Client: The target is a DNA topoisomerase type IA zinc finger domain-containing protein from Bacillaceae.

Target sequence: MSDIICPECKTEYYLHHFKLPFKEPGETLRCKCGKELYSYDKGTDDYRLEEVGEYKKRMAALEEERSKYPTCDCGLKMVPRTGPYGNFFGCSKYPKGCKKIVKR

Starting minibinder: MSEKDFHRLFREVLFIVMTQLPDLDLSYSFTQNEKDNKLWLTKEVRIAARKNGINVSDDEVQMLVRMLQDHIKEIIAKSQ

Computed backbone of the complex, before any changes:
Amino acid sequence: MSDIICPECKTEYYLHHFKLPFKEPGETLRCKCGKELYSYDKGTDDYRLEEVGEYKKRMAALEEERSKYPTCDCGLKMVPRTGPYGNFFGCSKYPKGCKKIVKR
Amino acid sequence: MSEKDFHRLFREVLFIVMTQLPDLDLSYSFTQNEKDNKLWLTKEVRIAARKNGINVSDDEVQMLVRMLQDHIKEIIAKSQ
Repeated sequence: MSDIICPECKTEYYLHHFKLPFKEPGETLRCKCGKELYSYDKGTDDYRLEEVGEYKKRMAALEEERSKYPTCDCGLKMVPRTGPYGNFFGCSKYPKGCKKIVKR
Repeated sequence: MSEKDFHRLFREVLFIVMTQLPDLDLSYSFTQNEKDNKLWLTKEVRIAARKNGINVSDDEVQMLVRMLQDHIKEIIAKSQ
């Protein structure tokens, strides 16, 4: 599913939206073919187009990386964390989950 | 660095945090583990600065990180 389909070349996009704590100039967001797809005025909104194909590649890469993360004693996938003694894996629900640590 | 560069780095790192990092408990990271998120936000800001050819001082990095921390906490709180 996509948020915007370019009427000229039919490329599909997701439209990301984030609030900012400062004002930015307005922008016109364009398809790779040049067609204007979305426009917004100066303000505290940040919009980004991401091609659906690029989104899927990014999600697949994230999932492959996560598939290599260890499983904690709770049965949950561990996540990368940084501590004073370097990088490690910790329980995704620490401290409510468990306190297991695996060195990276 | 210029205000334009500051805003560019802020926006780039915000996008990374909100869409790309594989953190299953993002709300926890920003409310309960500030030391951890400060360290990796600092890393992300420096990576973004290098990628864009922007020179940053240590003070500028820490200001960006603080602003990012505060703003991301606010986004998370509003999303309930």

Consultant: Every structure and outcome here is a computed prediction, not a laboratory measurement.

Client: What does the binder mutation N33->H do in round 1?

Consultant: Expected binding stays about the same, so the starting design remains the running best. N33, in a loop, only grazes target R81. Histidine rests against target Y94 and hydrogen-bonds to its backbone, with no evident benefit.

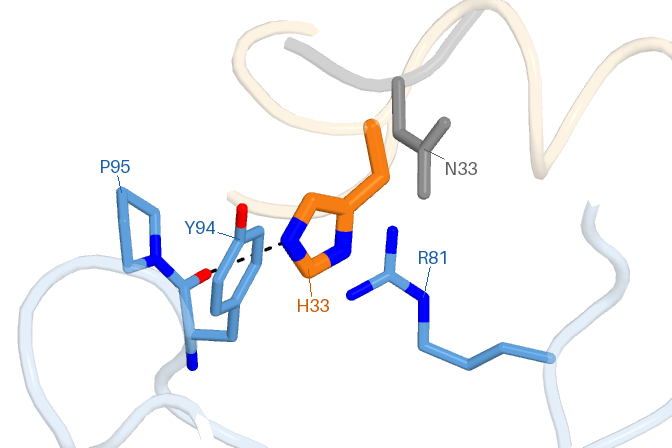
N33->H, with the old side chain gray, the new one orange, and target R81, Y94 and P95 blue. Dashes in these pictures mark polar contacts in a single prediction; some don't hold up in repeat predictions, and the text doesn't count them.

Client: Round 2 tries L39->I, in binder helix 3.

Consultant: Predicted binding is unchanged, and leucine stays. Both hydrophobic side chains lean on target T82, so their different branching seems unimportant.

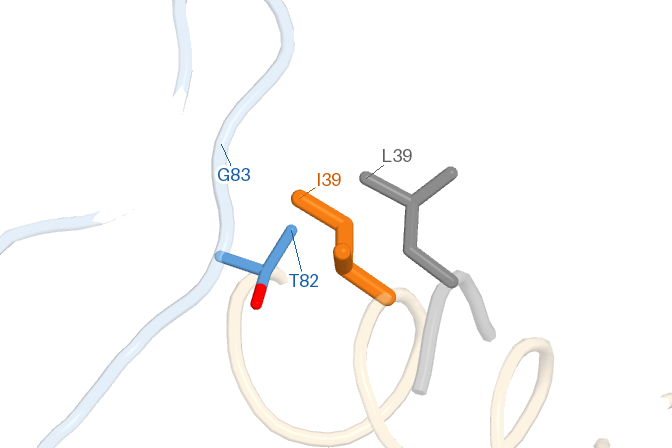
L39->I beside target T82 and G83.

Client: And L39->A in round 3?

Consultant: It is expected to be a comparable binder, and is not kept. Alanine loses the contact with target T82, suggesting that this contact contributes little.

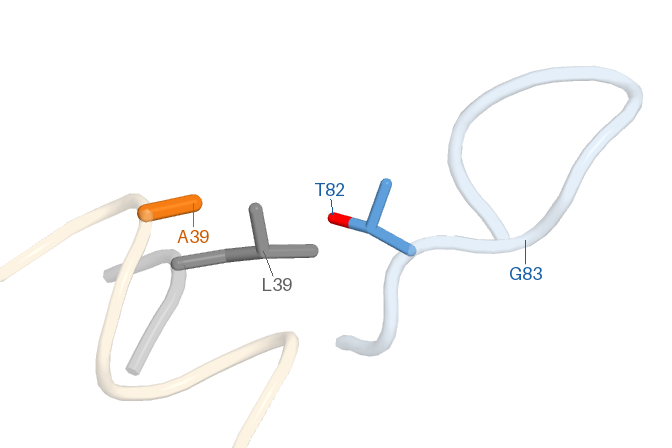
L39->A near target T82 and G83.

Client: Round 4 combines E12->Q, N33->S and L39->Y.

Consultant: Expected strength holds level, so the running best stands. Q12 skims target R48 as glutamate does, and S33 has no stable partner. Y39 shifts from target T82 to G83 and P84, and binder K35 also reaches P84, without apparent reward.

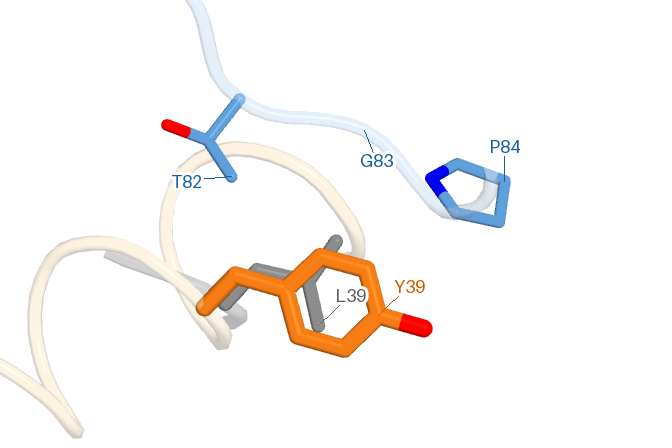
L39->Y with target T82, G83 and P84.

Client: What about F10->L, R11->K and Y28->K in round 5?

Consultant: This is expected to be a weaker binder, and is dropped. In helix 1, the smaller L10 keeps target P21 and F22 but loses L20. K11 retains arginine's salt bridge to target E24, but not those to E27 and D46. In helix 2, K28 gives up tyrosine's packing against target Y94. Any of these losses could be responsible.

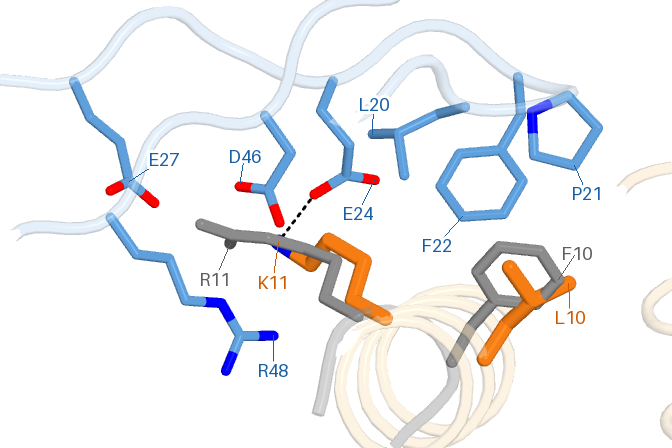
R11->K and F10->L with target L20, P21, F22, E24, E27 and D46.

Client: Round 6 brings R11->Y, L24->Q and D36->F.

Consultant: A much weaker binder is expected, so none is kept. The variant cannot be placed reliably, leaving its contacts unknown. Tyrosine lacks the charge that pairs R11 with the target's acidic patch, and phenylalanine cannot replace D36's side-chain hydrogen bonding, which may matter beside the backbone of target T82.

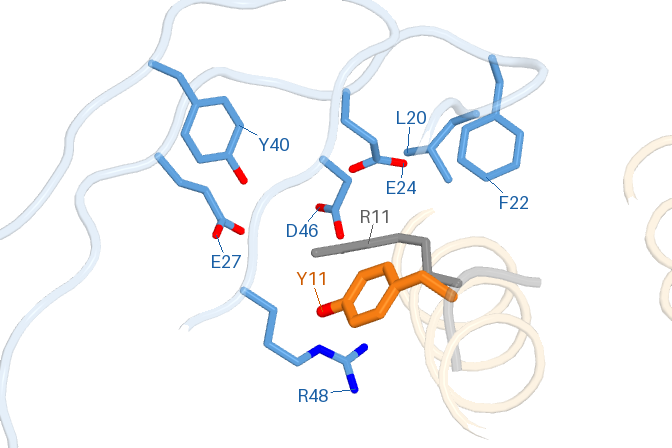
R11->Y among target L20, F22, E24, E27, D46 and R48.

Client: How do H7->L, Q20->Y and H71->Y fare in round 7?

Consultant: They are expected to make a far weaker binder, and are discarded. L7 keeps target F22 but loses histidine's packing and hydrogen bond with E24. Y71, in helix 4, preserves the contacts with target K19, L20 and P21, while Y20 settles against target R58 and binder E12 gains a salt bridge to target R48. Losing the polar partner for E24 is a plausible cause, though not an isolated one.

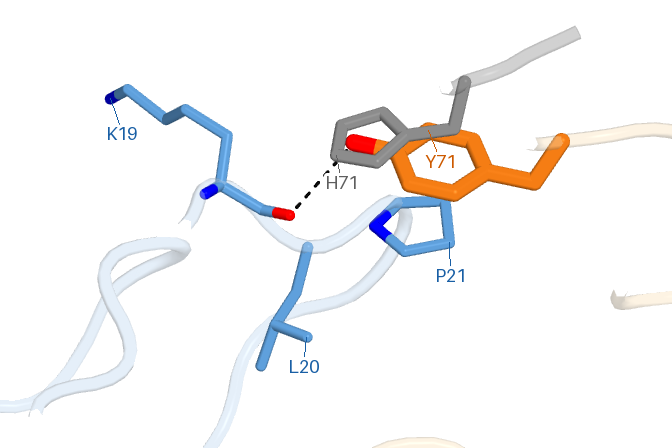
H71->Y beside target K19, L20 and P21.

Client: Round 8 is H7->R alone.

Consultant: Predicted strength is similar, and histidine stays. Arginine still lies against target F22 and E24, replacing the hydrogen bond to E24 with a salt bridge. That fits a preference at position 7 for a side chain able to engage this acid.

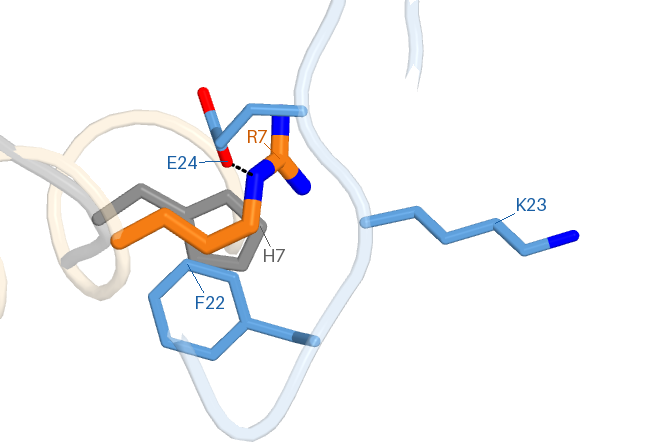
H7->R with target F22, K23 and E24.

Client: Round 9 has R11->Y, D25->S and I75->V.

Consultant: The variant is expected to be a much weaker binder, and is set aside. Its placement is too uncertain to read contacts from. In the running best, D25 only brushes target S92 and I75 has no lasting target contact, so suspicion falls on losing R11's salt bridges.

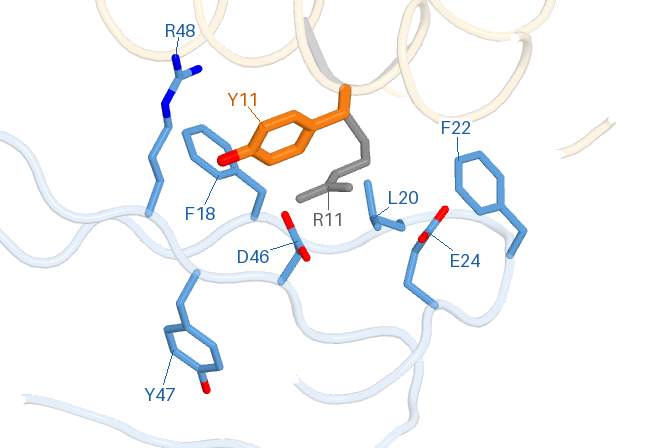
R11->Y near target F18, L20, F22, E24, D46 and R48.

Client: What follows from P22->G, D25->E and N33->D in round 10?

Consultant: Expected binding hardly moves, and the running best stays. The longer E25 forms a salt bridge with target R66 and touches V79. G22 only skims target R66, and D33 has no stable partner. The new salt bridge may be worth little, or be offset by the other mutations.

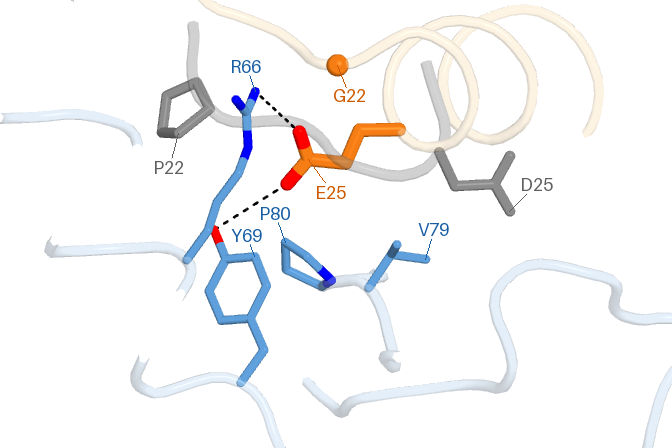
D25->E and P22->G near target R66 and V79, with the old binder overlaid on the new pose.

Client: Round 11 takes N33->S by itself.

Consultant: Neither a stronger nor a weaker binder is expected, so asparagine remains. Serine drops the faint contact with target R81, which appears dispensable here.

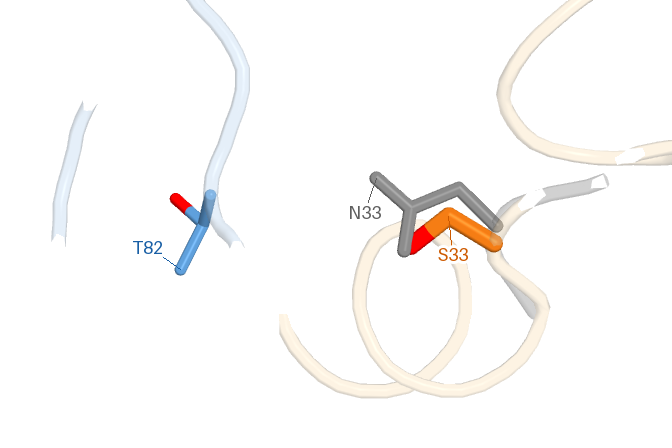
N33->S near target T82, with the old binder overlaid on the new pose.

Client: And D25->A in round 12?

Consultant: Binding is again predicted to be level, and the mutation is not kept. Alanine removes a loop charge and a glancing contact with target S92. This tolerance further points away from position 25 as the trouble in round 9.

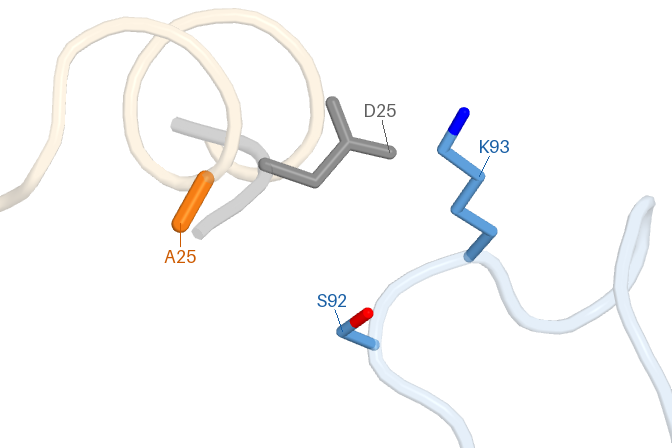
D25->A beside target S92 and K93.

Client: Round 13 combines F10->N, R11->S and L24->F.

Consultant: Together they give what is expected to be a far weaker binder, so all are dropped. No dependable arrangement emerges. Small polar side chains would probably forfeit both F10's packing against target L20, P21 and F22 and R11's salt bridges. L24 only grazes target R66, and its replacement cannot be judged separately here.

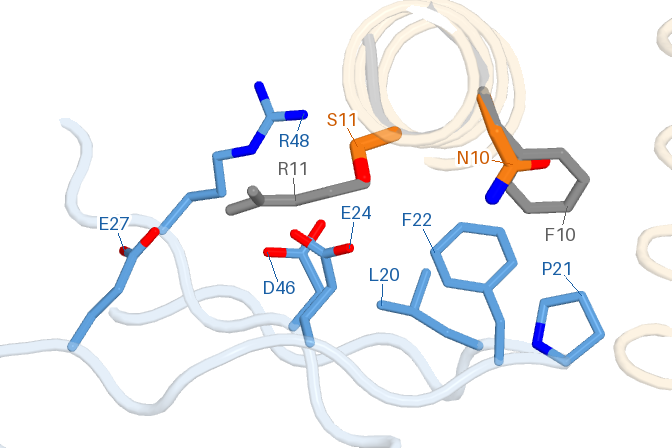
R11->S and F10->N near target L20, P21, F22, E24, E27 and D46, with the variant overlaid on the earlier pose.

Client: What about R11->K, L14->N and D23->H in round 14?

Consultant: This is expected to be a stronger binder, and becomes the running best with all three mutations. Where D23 has no stable contact, H23 rests on target M59 and L62, extending helix 1's footprint along a target helix. K11 keeps salt bridges to target E24 and E27 but loses the one to D46. N14, like leucine, only brushes target F18, K19 and L20, and binder Q32 gains contact with target P95.

H23 is a plausible source of the gain, though nothing isolates it. Lysine appears workable at position 11, hinting that F10->L or Y28->K contributes to the setback in round 5.

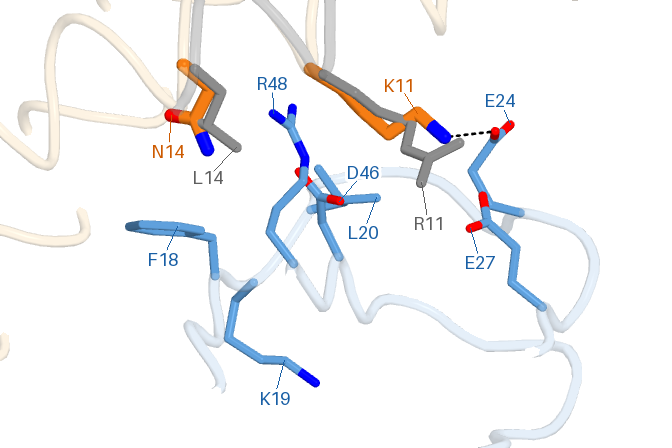
R11->K and L14->N with target F18, K19, L20, E24, E27 and D46.

Client: Round 15 adds F15->E to that design.

Consultant: A weaker binder is expected, so F15 stays. Its ring, on helix 1, lies against target H16, F18 and R48. Glutamate keeps F18 and forms a salt bridge with R48, but loses H16, while binder K11, Q32 and D36 each lose some packing. The charge pair seems a poor substitute for a broad aromatic surface.

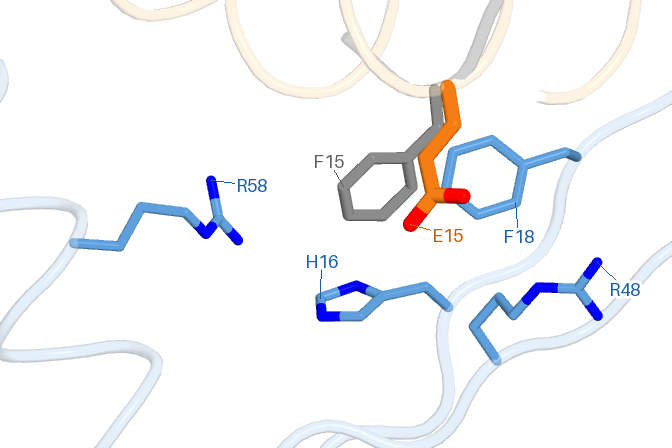
F15->E among target H16, F18, R48 and R58.

Client: Round 16 tries L24->F alone.

Consultant: It is expected to be a much stronger binder, and is the new running best. L24, on helix 1, rests only against target R66, whereas phenylalanine spans M59, L62, E63 and R66. The larger ring probably covers the nonpolar face of this target helix better, including the carbon stems of its charged residues.

Binder H23 also gains a hydrogen bond to target Y55, D25 a salt bridge to target K93, and Y28 contact with target P95, while binder L39 and M67 release target T82 and P21, respectively. This single mutation earns the credit, which suggests that round 13 suffers from its mutations at positions 10 and 11.

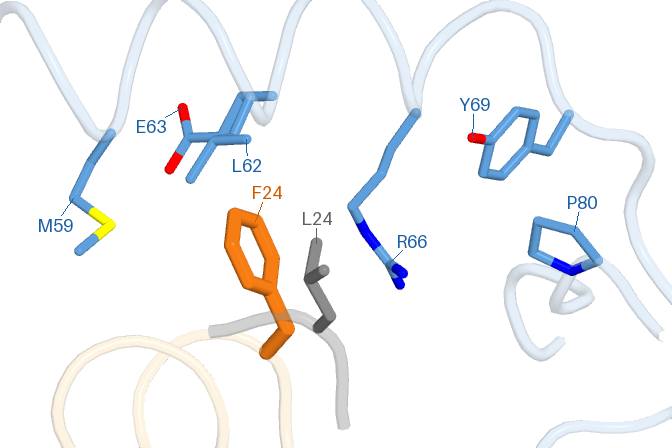
L24->F with target M59, L62, E63 and R66.

Client: Round 17 brings E12->D, Q32->Y and N33->D.

Consultant: The result is expected to be a far weaker binder, leaving the running best in place. D12 forms a salt bridge with target R48, and Y32 contacts target K96 instead of P95. D33 swaps the hydrogen bond and packing that N33 now makes with target R81 for a salt bridge. Binder Y28 gains contacts, but T19, F24 and K35 lose target H16, M59 and T82, respectively. These mixed changes do not clearly explain so large a drop.

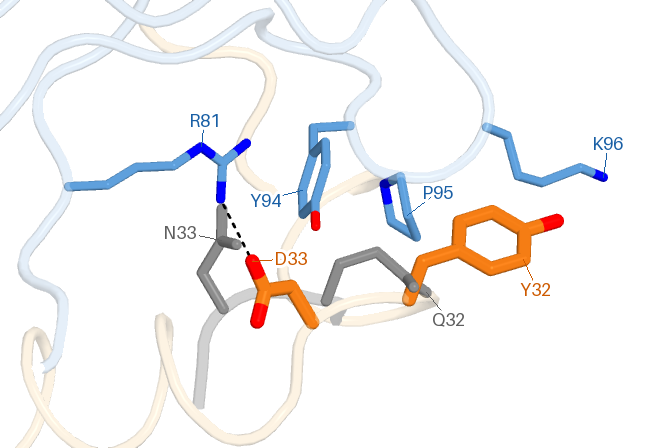
N33->D and Q32->Y near target R81, Y94, P95 and K96.

Client: Which design is best overall?

Consultant: The round 16 design, carrying R11->K, L14->N, D23->H and L24->F. It is expected to be a much stronger binder than the start, and its interface is predicted with confidence.

Final sequence: MSEKDFHRLFKEVNFIVMTQLPHFDLSYSFTQNEKDNKLWLTKEVRIAARKNGINVSDDEVQMLVRMLQDHIKEIIAKSQ

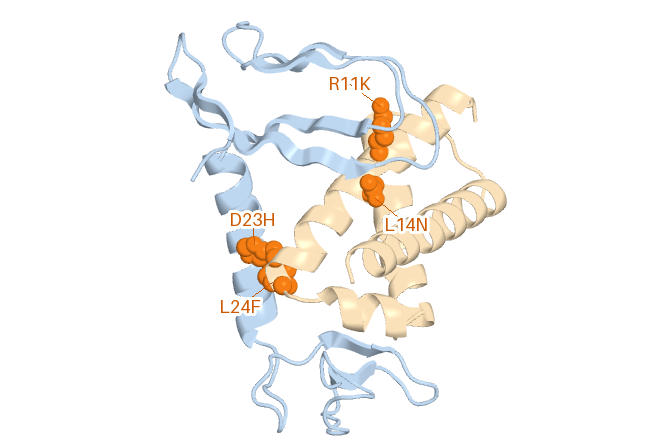
The final complex, with the target pale blue, the binder pale orange, and side chains that differ from the start as orange spheres.

Client: What does this target want from a binder?

Consultant: The predictions favor an interface carried mainly by binder helix 1. They favor aromatic rings at position 24, against target M59, L62, E63 and R66, and at 15, against target H16, F18 and R48. Evidence mostly from combined mutations supports a positive side chain at 11 for the acidic patch around target E24, histidine or arginine at 7 for that same glutamate, phenylalanine at 10 over target L20, P21 and F22, and histidine at 23 near target Y55 and M59.

Binder Y28, D36 and H71 add contacts beyond that helix, though none is tested alone. Positions 25, 33 and 39 tolerate substitution in the starting design, but 25 and 33 make firmer contacts in the final one and may be less free there.

The predictions argue against removing the charge at 11, shrinking the ring at 10, placing a purely hydrophobic residue at 7, or trading the ring at 15 for an acid. An added salt bridge alone is no sign of stronger predicted binding.